# Side-chain replacements in a minibinder against a staphylococcal DUF1024 protein

The target was a DUF1024 family protein from Staphylococcus, possibly a single domain of it.

Target sequence: MAYKDMVLGQLTQTAIDERDSTYFEMAKEVEEVYRKAKAFDKVLELHSQHIDTSSIYGSDLPLYARRYEYYDDGLFAYEMYALIKNYLEDE

The binder had 86 residues and faced the target with two helices.

Starting sequence: PSPKEKRQARLIARHERHVAKVEDLFAALIKTLKEGAVAHLRKHSPGGKVSDADAADVEDMVQGHMMGALKSVLAMLRADLLAALN

Predicted complex (target, then binder):
Amino acid sequence: MAYKDMVLGQLTQTAIDERDSTYFEMAKEVEEVYRKAKAFDKVLELHSQHIDTSSIYGSDLPLYARRYEYYDDGLFAYEMYALIKNYLEDE
Amino acid sequence: PSPKEKRQARLIARHERHVAKVEDLFAALIKTLKEGAVAHLRKHSPGGKVSDADAADVEDMVQGHMMGALKSVLAMLRADLLAALN
Repeated sequence: MAYKDMVLGQLTQTAIDERDSTYFEMAKEVEEVYRKAKAFDKVLELHSQHIDTSSIYGSDLPLYARRYEYYDDGLFAYEMYALIKNYLEDE
Repeated sequence: PSPKEKRQARLIARHERHVAKVEDLFAALIKTLKEGAVAHLRKHSPGGKVSDADAADVEDMVQGHMMGALKSVLAMLRADLLAALN
């Protein structure tokens, strides 16, 4: 968080100082990377809530005979869609 | 083009950008989840070793489940587009 604001502030100040809009375009790209990273983290957290890996790692069965278990695939897809819509908010 | 055709073109273009963003997000997510699954296996394996076959199996499981979720998300985005075009 602190580094994000410092990077964006520096790019913006450099654009003003150099009178070069390329630095504003750099700031836009950096901002998008942070938005994507935030969305990515939220989806990772959601995924972790919908998976049970205990049967894979504590079983005598070979790994290929085991499965990841999703508790509710329909709910997972819908919740991902909701998170992703917030990320896609683009006019 | 007519005002209606201009609006439809904007909605379709926006949809295509959204699909590209979602596909890019899922590609990054799948890569990270595959790496995490293999790392988890390694952490819990004697000697920290995971066979190439076991790594491939868990990676395929992650890929399959996440591609199903992607397909569902894209279907819901397409439904949103179709509703907006009406």

The site was largely helical and rich in aromatic and aliphatic side chains. Binder helix 1 lay along target Phe40, Val43 and Leu44, while helix 2 ran from the target loop bearing Tyr68 past Phe76 to Tyr81. All structures and outcomes here were computed, and none was checked by experiment.

Each mutant was built on and compared with the template, meaning the best design up to that point.

## 1. Arg14→Lys/His18→Leu

With Arg14→Lys/His18→Leu, predicted affinity for the target was about maintained. In binder helix 1, Arg14 had lacked a steady partner, whereas lysine formed a salt bridge with target Glu89. Leucine kept the histidine's contact with target Leu88 and added Ile84 and Glu89. However, the binder shifted and its Asp24 lost a salt bridge to target Lys36, so gains and losses may have cancelled. The starting design remained the template.

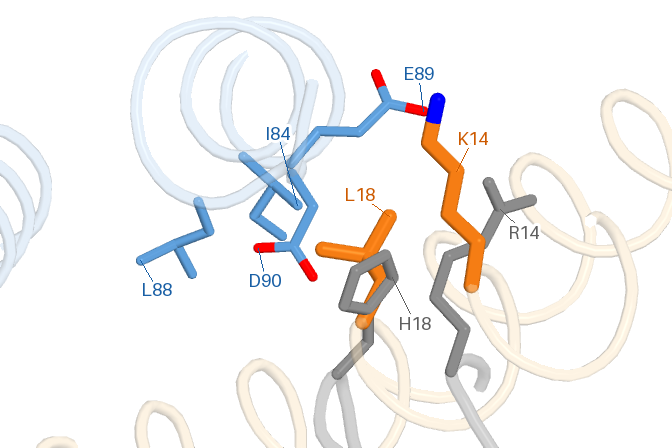
His18→Leu/Arg14→Lys near target Ile84, Leu88, Glu89 and Asp90, with old side chains gray, new ones orange and target residues blue. The close-ups each come from a single predicted structure, whose polar contacts are dashed; the discussion ignores those that don't recur across predictions.

## 2. Thr32→Trp/Val73→Asp

Thr32→Trp/Val73→Asp was strongly unfavorable for predicted binding. Thr32 in binder helix 1 had rested against target Phe40 and Leu44, and Val73 in helix 2 against target Tyr81 and Ile84. The mutant could not be placed reliably and was dropped. Tryptophan may have been too bulky, and burying a carboxylate among nonpolar groups is generally costly, but the two effects were not separated.

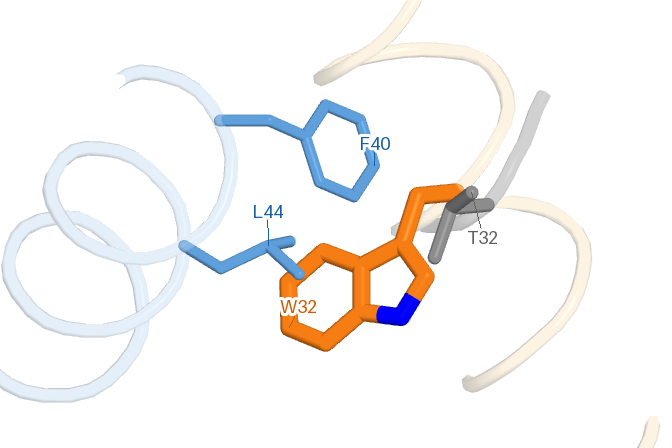
Thr32→Trp, overlaid on the template's pose, beside target Phe40 and Leu44.

## 3. Leu25→Gly/Leu29→Tyr

The Leu25→Gly/Leu29→Tyr mutant showed reduced predicted binding. On binder helix 1, Leu25 had touched target Phe40 and Tyr87, and Leu29 had fitted against target Phe40, Val43 and Leu44. Glycine could have left a cavity while tyrosine crowded the neighboring patch, although no dependable model of the complex emerged to show this. The template stood.

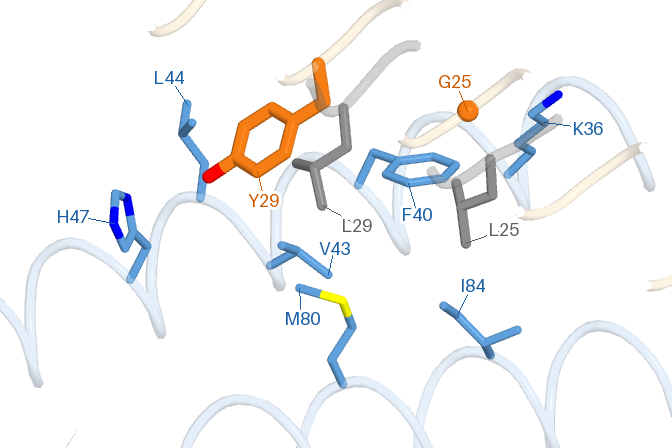
Leu29→Tyr/Leu25→Gly among target residues including Phe40, Val43 and Leu44.

## 4. Ala28→Tyr/Val73→Ala/Asp80→Glu

The modelled interaction between the target and the Ala28→Tyr/Val73→Ala/Asp80→Glu mutant suffered. Binder Ala28 had faced target Phe40, where a large ring might not fit, and alanine at 73 offered less surface to target Tyr81 and Ile84. Binder Asp80 had made a hydrogen bond to target Tyr81 and a salt bridge to Lys85, which the longer glutamate might misalign. The mutant's position on the target was uncertain, and nothing was carried forward.

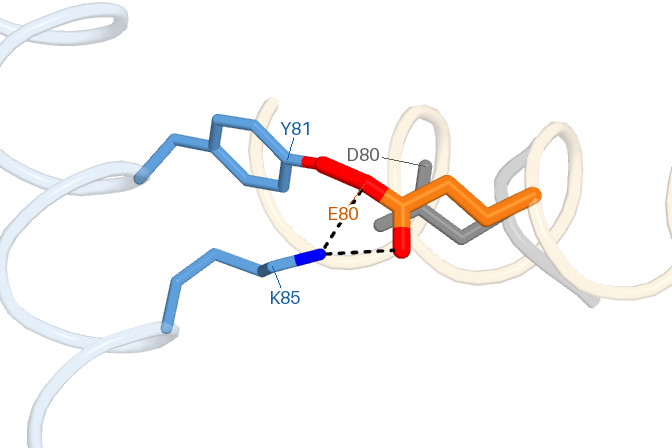
Asp80→Glu with target Tyr81 and Lys85.

## 5. Leu25→Gln/Val62→Leu

After Leu25→Gln/Val62→Leu, predicted affinity worsened sharply. Glutamine put a polar amide where binder Leu25 had met the rings of target Phe40 and Tyr87, plausibly a poor exchange. On helix 2, leucine enlarged a side chain that already touched target Tyr68. No trustworthy bound structure was obtained, either replacement could have contributed, and the template was retained.

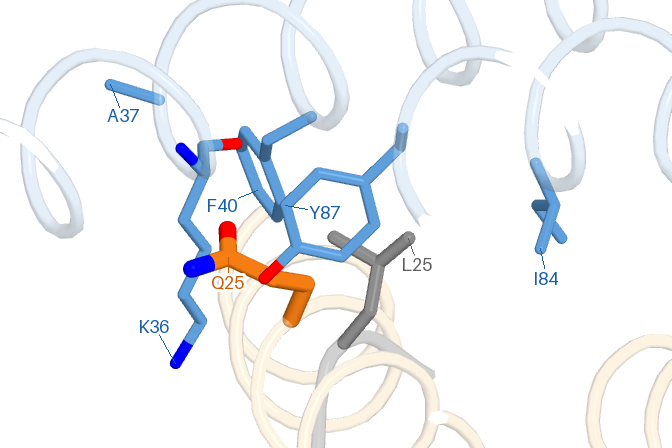
Leu25→Gln, superimposed on the template's pose, near target Lys36, Phe40, Ile84 and Tyr87.

## 6. His65→Tyr/Val73→Glu

His65→Tyr/Val73→Glu was computed to be highly unfavorable for binding. In binder helix 2, His65 had leaned on target Tyr68, and Val73 on target Tyr81 and Ile84. As in mutant 2, an acid at position 73 coincided with the loss of a well-defined complex. This suggested that the patch tolerated negative charge poorly, though the tyrosine could not be cleared. Neither replacement was kept.

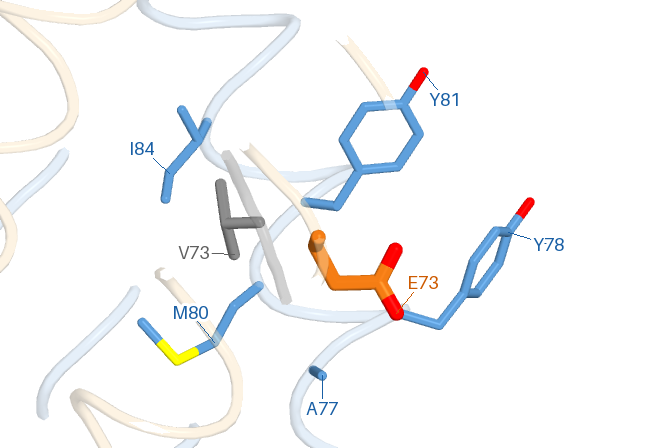
Val73→Glu, laid onto the template's pose, with target Met80, Tyr81 and Ile84.

## 7. Val58→Ile/Met61→Gln

The Val58→Ile/Met61→Gln mutant showed improved predicted binding. In binder helix 2, Val58 had only grazed target Tyr68, whereas isoleucine, one carbon larger, settled against it. Binder Met61 had lain against target Arg66 and Tyr68; glutamine instead touched Arg67 and hydrogen-bonded to the Tyr68 backbone. Loops often leave backbone groups available, which may explain why an amide suited this spot. Binder Asp57 also gained a salt bridge with target Arg67, and binder His65 a hydrogen bond to target Asp73. The mutant became the template.

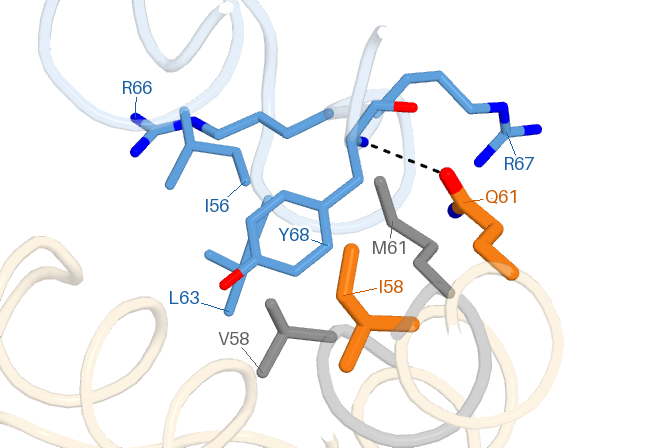
Met61→Gln/Val58→Ile beside target Arg66, Arg67 and Tyr68.

## 8. Gly36→Gln/Ala69→Thr

The predicted interaction with the target benefited from Gly36→Gln/Ala69→Thr. Ala69 in binder helix 2 had reached only target Phe76, while threonine also met Ala77 and Met80, apparently filling spare room. Binder Gly36 had brushed target Tyr68, and glutamine made no lasting contact, though it may have stabilized helix 1 because glycine favors helices poorly. Both entered the template, with their separate contributions unknown.

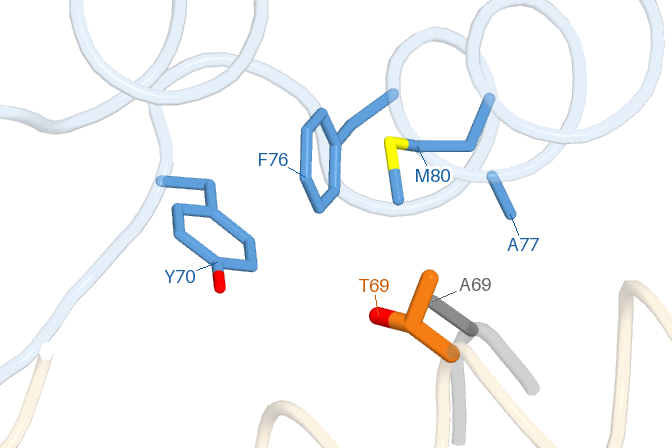
Ala69→Thr with target Tyr70, Phe76, Ala77 and Met80.

## 9. Asp24→Leu/Met76→Arg

With Asp24→Leu/Met76→Arg, computed affinity fell steeply. Leucine could not reproduce the salt bridge from binder Asp24 to target Lys36. Arginine brought a charge to helix 2 where methionine had nestled among target Ala77, Tyr78 and Tyr81. Either mismatch might explain why no convincing complex was found. The template stayed as it was.

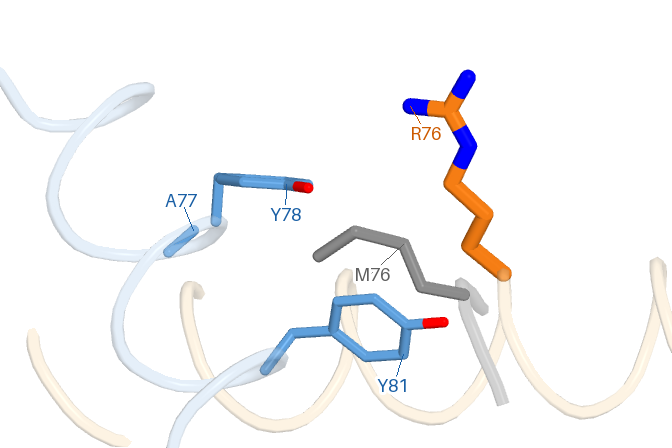
Met76→Arg, overlaid on the template's pose, against target Ala77, Tyr78 and Tyr81.

## 10. Leu25→Trp/Ala37→Trp

Leu25→Trp/Ala37→Trp was very unfavorable for predicted binding. In binder helix 1, Trp25 kept the leucine's contacts with target Phe40 and Ile84 and added Ala39 and Val43. Binder position 37, previously without a steady partner, reached target Ile51, Thr53 and Tyr68. Yet binder Lys21 left target Leu88, and the salt bridge to target Lys36 broke. The bulky rings may have displaced the helix, so additional contacts did not mean a better fit. The mutant was set aside.

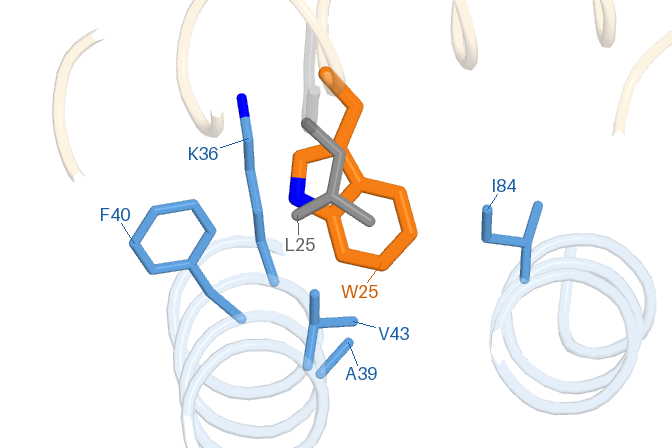
Leu25→Trp among target Lys36, Ala39, Phe40, Val43 and Ile84.

## 11. Arg17→Tyr/Phe26→Met

The Arg17→Tyr/Phe26→Met mutant showed better binding in the prediction. The contacts of these helix 1 residues did not explain it: tyrosine lost the arginine's faint contact with target Glu91, and methionine only skimmed target Met80 and Ile84, where phenylalanine had sat firmly. Neighboring adjustments may have mattered, as binder Lys21 and Leu25 reached target Tyr87, and binder Val22 took over from Leu25 against target Ile84. Both replacements were carried forward.

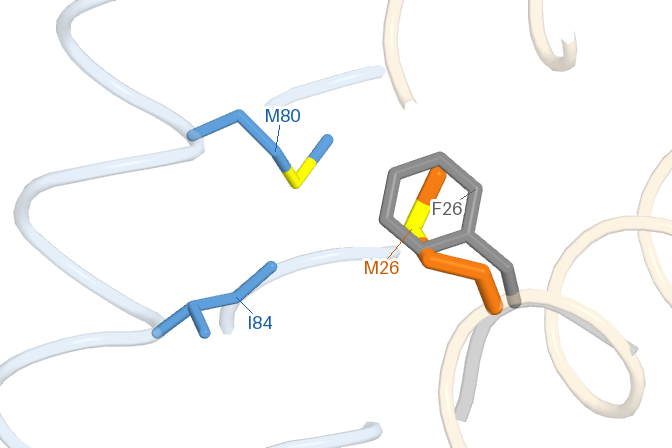
Phe26→Met beside target Met80 and Ile84.

## 12. Thr32→Met/His44→Val/His65→Phe

The computed interaction was essentially unaffected by Thr32→Met/His44→Val/His65→Phe. Methionine met target Phe40 and Leu44 just as threonine had. Valine stayed on target Tyr57 and touched Arg66, but lacked the histidine residue's backbone hydrogen bond to it. Phenylalanine kept target Tyr70 and Phe76 as partners and added Asp73. The exchanges seemed roughly equivalent overall, and the template did not change.

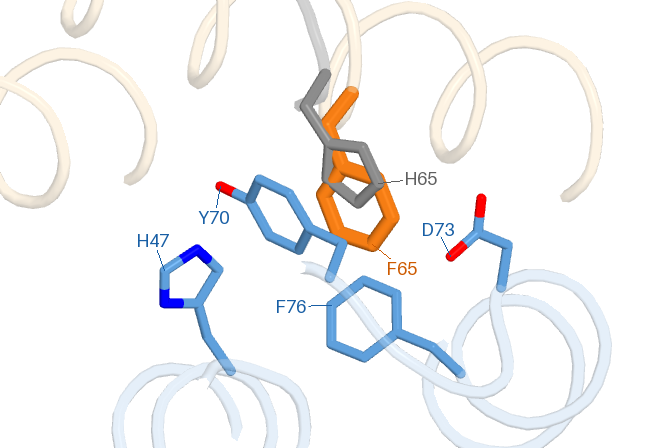
His65→Phe with target His47, Tyr70, Asp73 and Phe76.

## 13. Leu25→Phe/Ile58→Leu/His65→Phe

After Leu25→Phe/Ile58→Leu/His65→Phe, predicted affinity stayed about level. Binder position 25 kept target Phe40 and traded Tyr87 for Lys36, Ala39 and Val43. Binder Leu58 firmed up marginal contacts with target Ile56, Arg67 and Tyr68, and binder Phe65 again added target Asp73. Losses elsewhere, including the salt bridge to target Lys36, may have offset these gains. A ring at 25 was thus tolerated in this combination, but the mutant was not adopted.

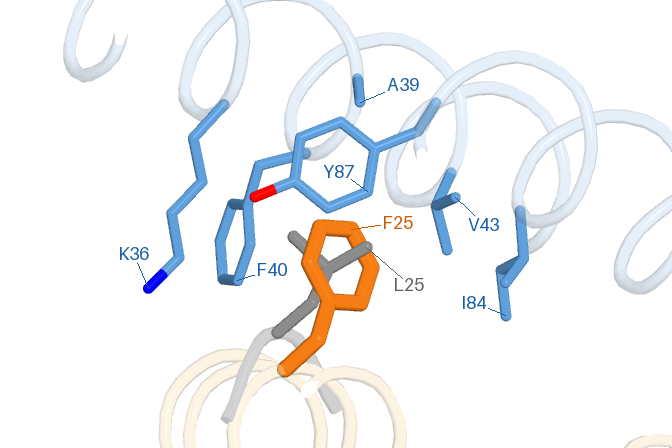
Leu25→Phe near target Lys36, Ala39, Phe40, Val43 and Tyr87.

## 14. Ser45→Met/Val73→Ile

Ser45→Met/Val73→Ile was unfavorable for modelled binding. Ser45, in the binder's loop, had touched target Leu63, whereas methionine found no stable partner. Isoleucine kept the valine's contacts with target Met80 and Tyr81. Elsewhere, binder Leu33 left target Leu44, and binder His44 lost its backbone hydrogen bond to target Arg66. Either larger side chain might have altered how the binder sat, and both were discarded.

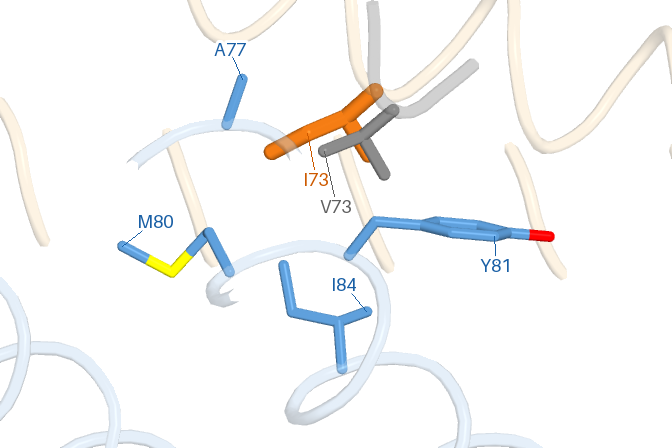
Val73→Ile among target Ala77, Met80, Tyr81 and Ile84.

## 15. Asp54→Asn/Met66→Gly

The Asp54→Asn/Met66→Gly mutant showed weaker predicted binding. In binder helix 2, asparagine preserved the aspartate's contacts with target Leu63 and Tyr64, while glycine gave up the methionine's contact with target Phe76. Lost nonpolar packing and a more flexible helix made glycine the likelier cause, although the removal of charge at 54 was not tested alone. The template was kept.

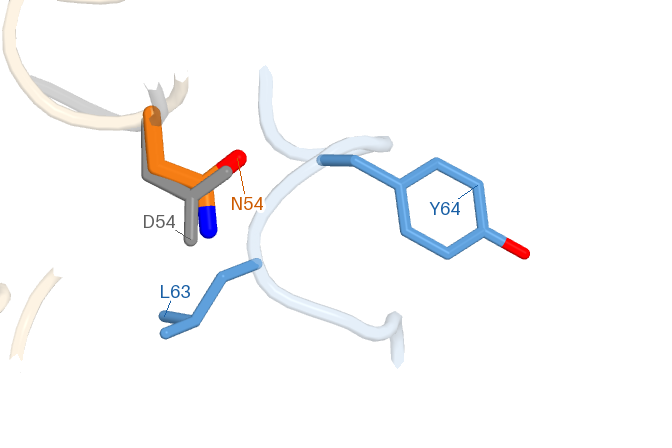
Asp54→Asn beside target Leu63 and Tyr64.

## 16. Met76→Leu/Leu77→Ser

The predicted interaction suffered greatly with Met76→Leu/Leu77→Ser. Both helix 2 positions still touched target Tyr81, but leucine at 76 no longer reached target Ala77, and the small, polar serine at 77 lost target Leu88. Binder helix 1 also lost contacts with target Tyr87 and Leu88, suggesting that this hydrophobic cluster had loosened across both helices. The pair was rejected.

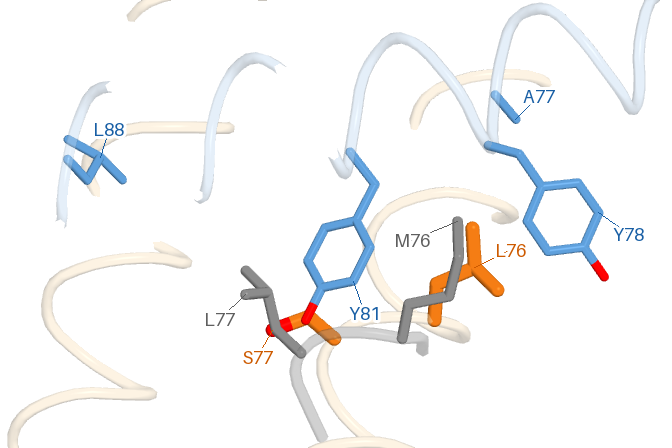
Met76→Leu/Leu77→Ser with target Ala77, Tyr78, Tyr81 and Leu88.

## 17. Val22→Trp/Leu33→Asn

With Val22→Trp/Leu33→Asn, expected affinity was far lower. In binder helix 1, Val22 had sat against target Ile84 and Leu88, and Leu33 against target Leu44 and His47. Tryptophan may have overfilled the first site while asparagine withdrew nonpolar surface from the second. The mutant had no clear binding mode, and the template remained in place.

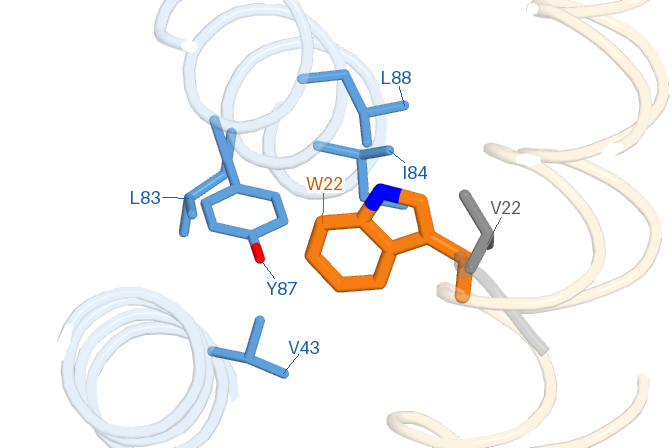
Val22→Trp near target Ile84, Tyr87 and Leu88.

## 18. Met26→Phe/Leu29→Ala/Asp57→Ala

Met26→Phe/Leu29→Ala/Asp57→Ala was favorable for predicted binding. Restoring phenylalanine in binder helix 1 renewed close contact with target Met80 and Ile84. Alanine at 29 kept target Phe40 and Val43 but gave up Leu44, and alanine at 57, like the aspartate, only grazed target Tyr64 and Arg67. Since mutant 11 had improved while losing this phenylalanine, the ring's value may have depended on a smaller neighbor one helical turn away, an idea not tested separately. All three joined the template.

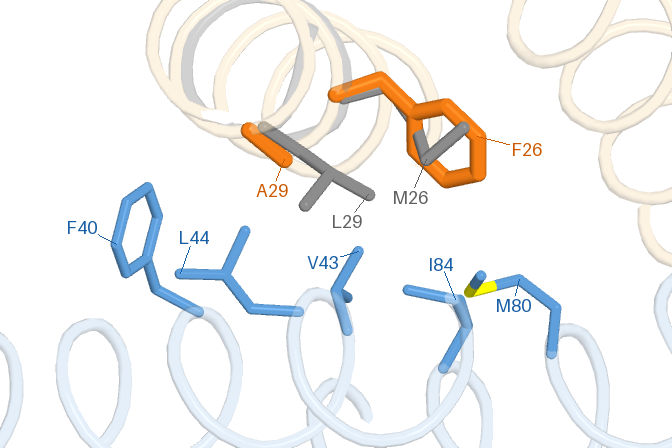
Leu29→Ala/Met26→Phe against target Phe40, Val43, Leu44, Met80 and Ile84.

## 19. Lys21→Gln/Ala37→Phe/Val73→Leu

The Lys21→Gln/Ala37→Phe/Val73→Leu mutant showed greatly reduced predicted binding. Binder Lys21, despite lying near target Arg35, had formed salt bridges with target Glu32 and Glu91, which neutral glutamine could not replace. Phenylalanine may have crowded target Tyr68, already touched by the alanine, and leucine may have fitted target Met80, Tyr81 and Ile84 less well than valine. The modelled complex was too uncertain to distinguish these causes, and the mutant was dropped.

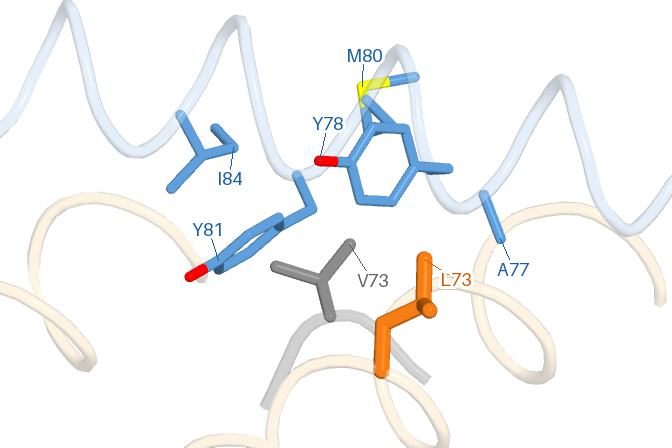
Val73→Leu, superimposed on the template's pose, with target Met80, Tyr81 and Ile84.

## The final design and the target's preferences

Mutant 18 was the best overall, with far better predicted binding than the start. Its net replacements were Arg17→Tyr/Leu29→Ala/Gly36→Gln/Asp57→Ala/Val58→Ile/Met61→Gln/Ala69→Thr.

Final sequence: PSPKEKRQARLIARHEYHVAKVEDLFAAAIKTLKEQAVAHLRKHSPGGKVSDADAAAIEDQVQGHMMGTLKSVLAMLRADLLAALN

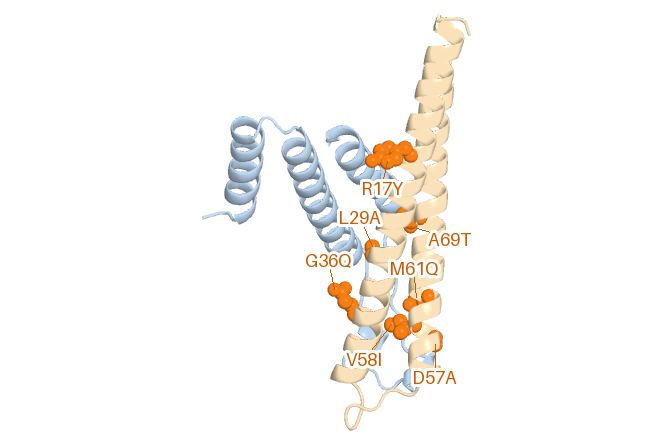
The whole final complex, with the target pale blue, the binder pale orange and side chains that differ from the start as orange spheres.

Because replacements always came in groups, preferences at single positions remained inferences. The predictions favored a closely fitted, mostly nonpolar face. On binder helix 1, Val22 and Phe26 covered target Ile84, while Leu25, small residues at 28 and 29, Thr32 and Leu33 lined the patch around target Phe40 and Leu44. On helix 2, Met66, Thr69, Val73, Met76 and Leu77 followed the target helix from Phe76 to Leu88. Against the target's Tyr68 loop, the favored pair was isoleucine at 58 and a hydrogen-bonding glutamine at 61. Binder Lys21, Asp24 and Asp80 supplied complementary charges around this face.

The predictions disfavored mutants that put charge at binder positions 73 or 76, glycine or polar residues at 25, 33, 66 or 77, tryptophan at 22, 25 or 32, or large rings at 28, 29 or 37. Every mutant that replaced Val73 fared worse, so a compact valine remained the best-supported choice there.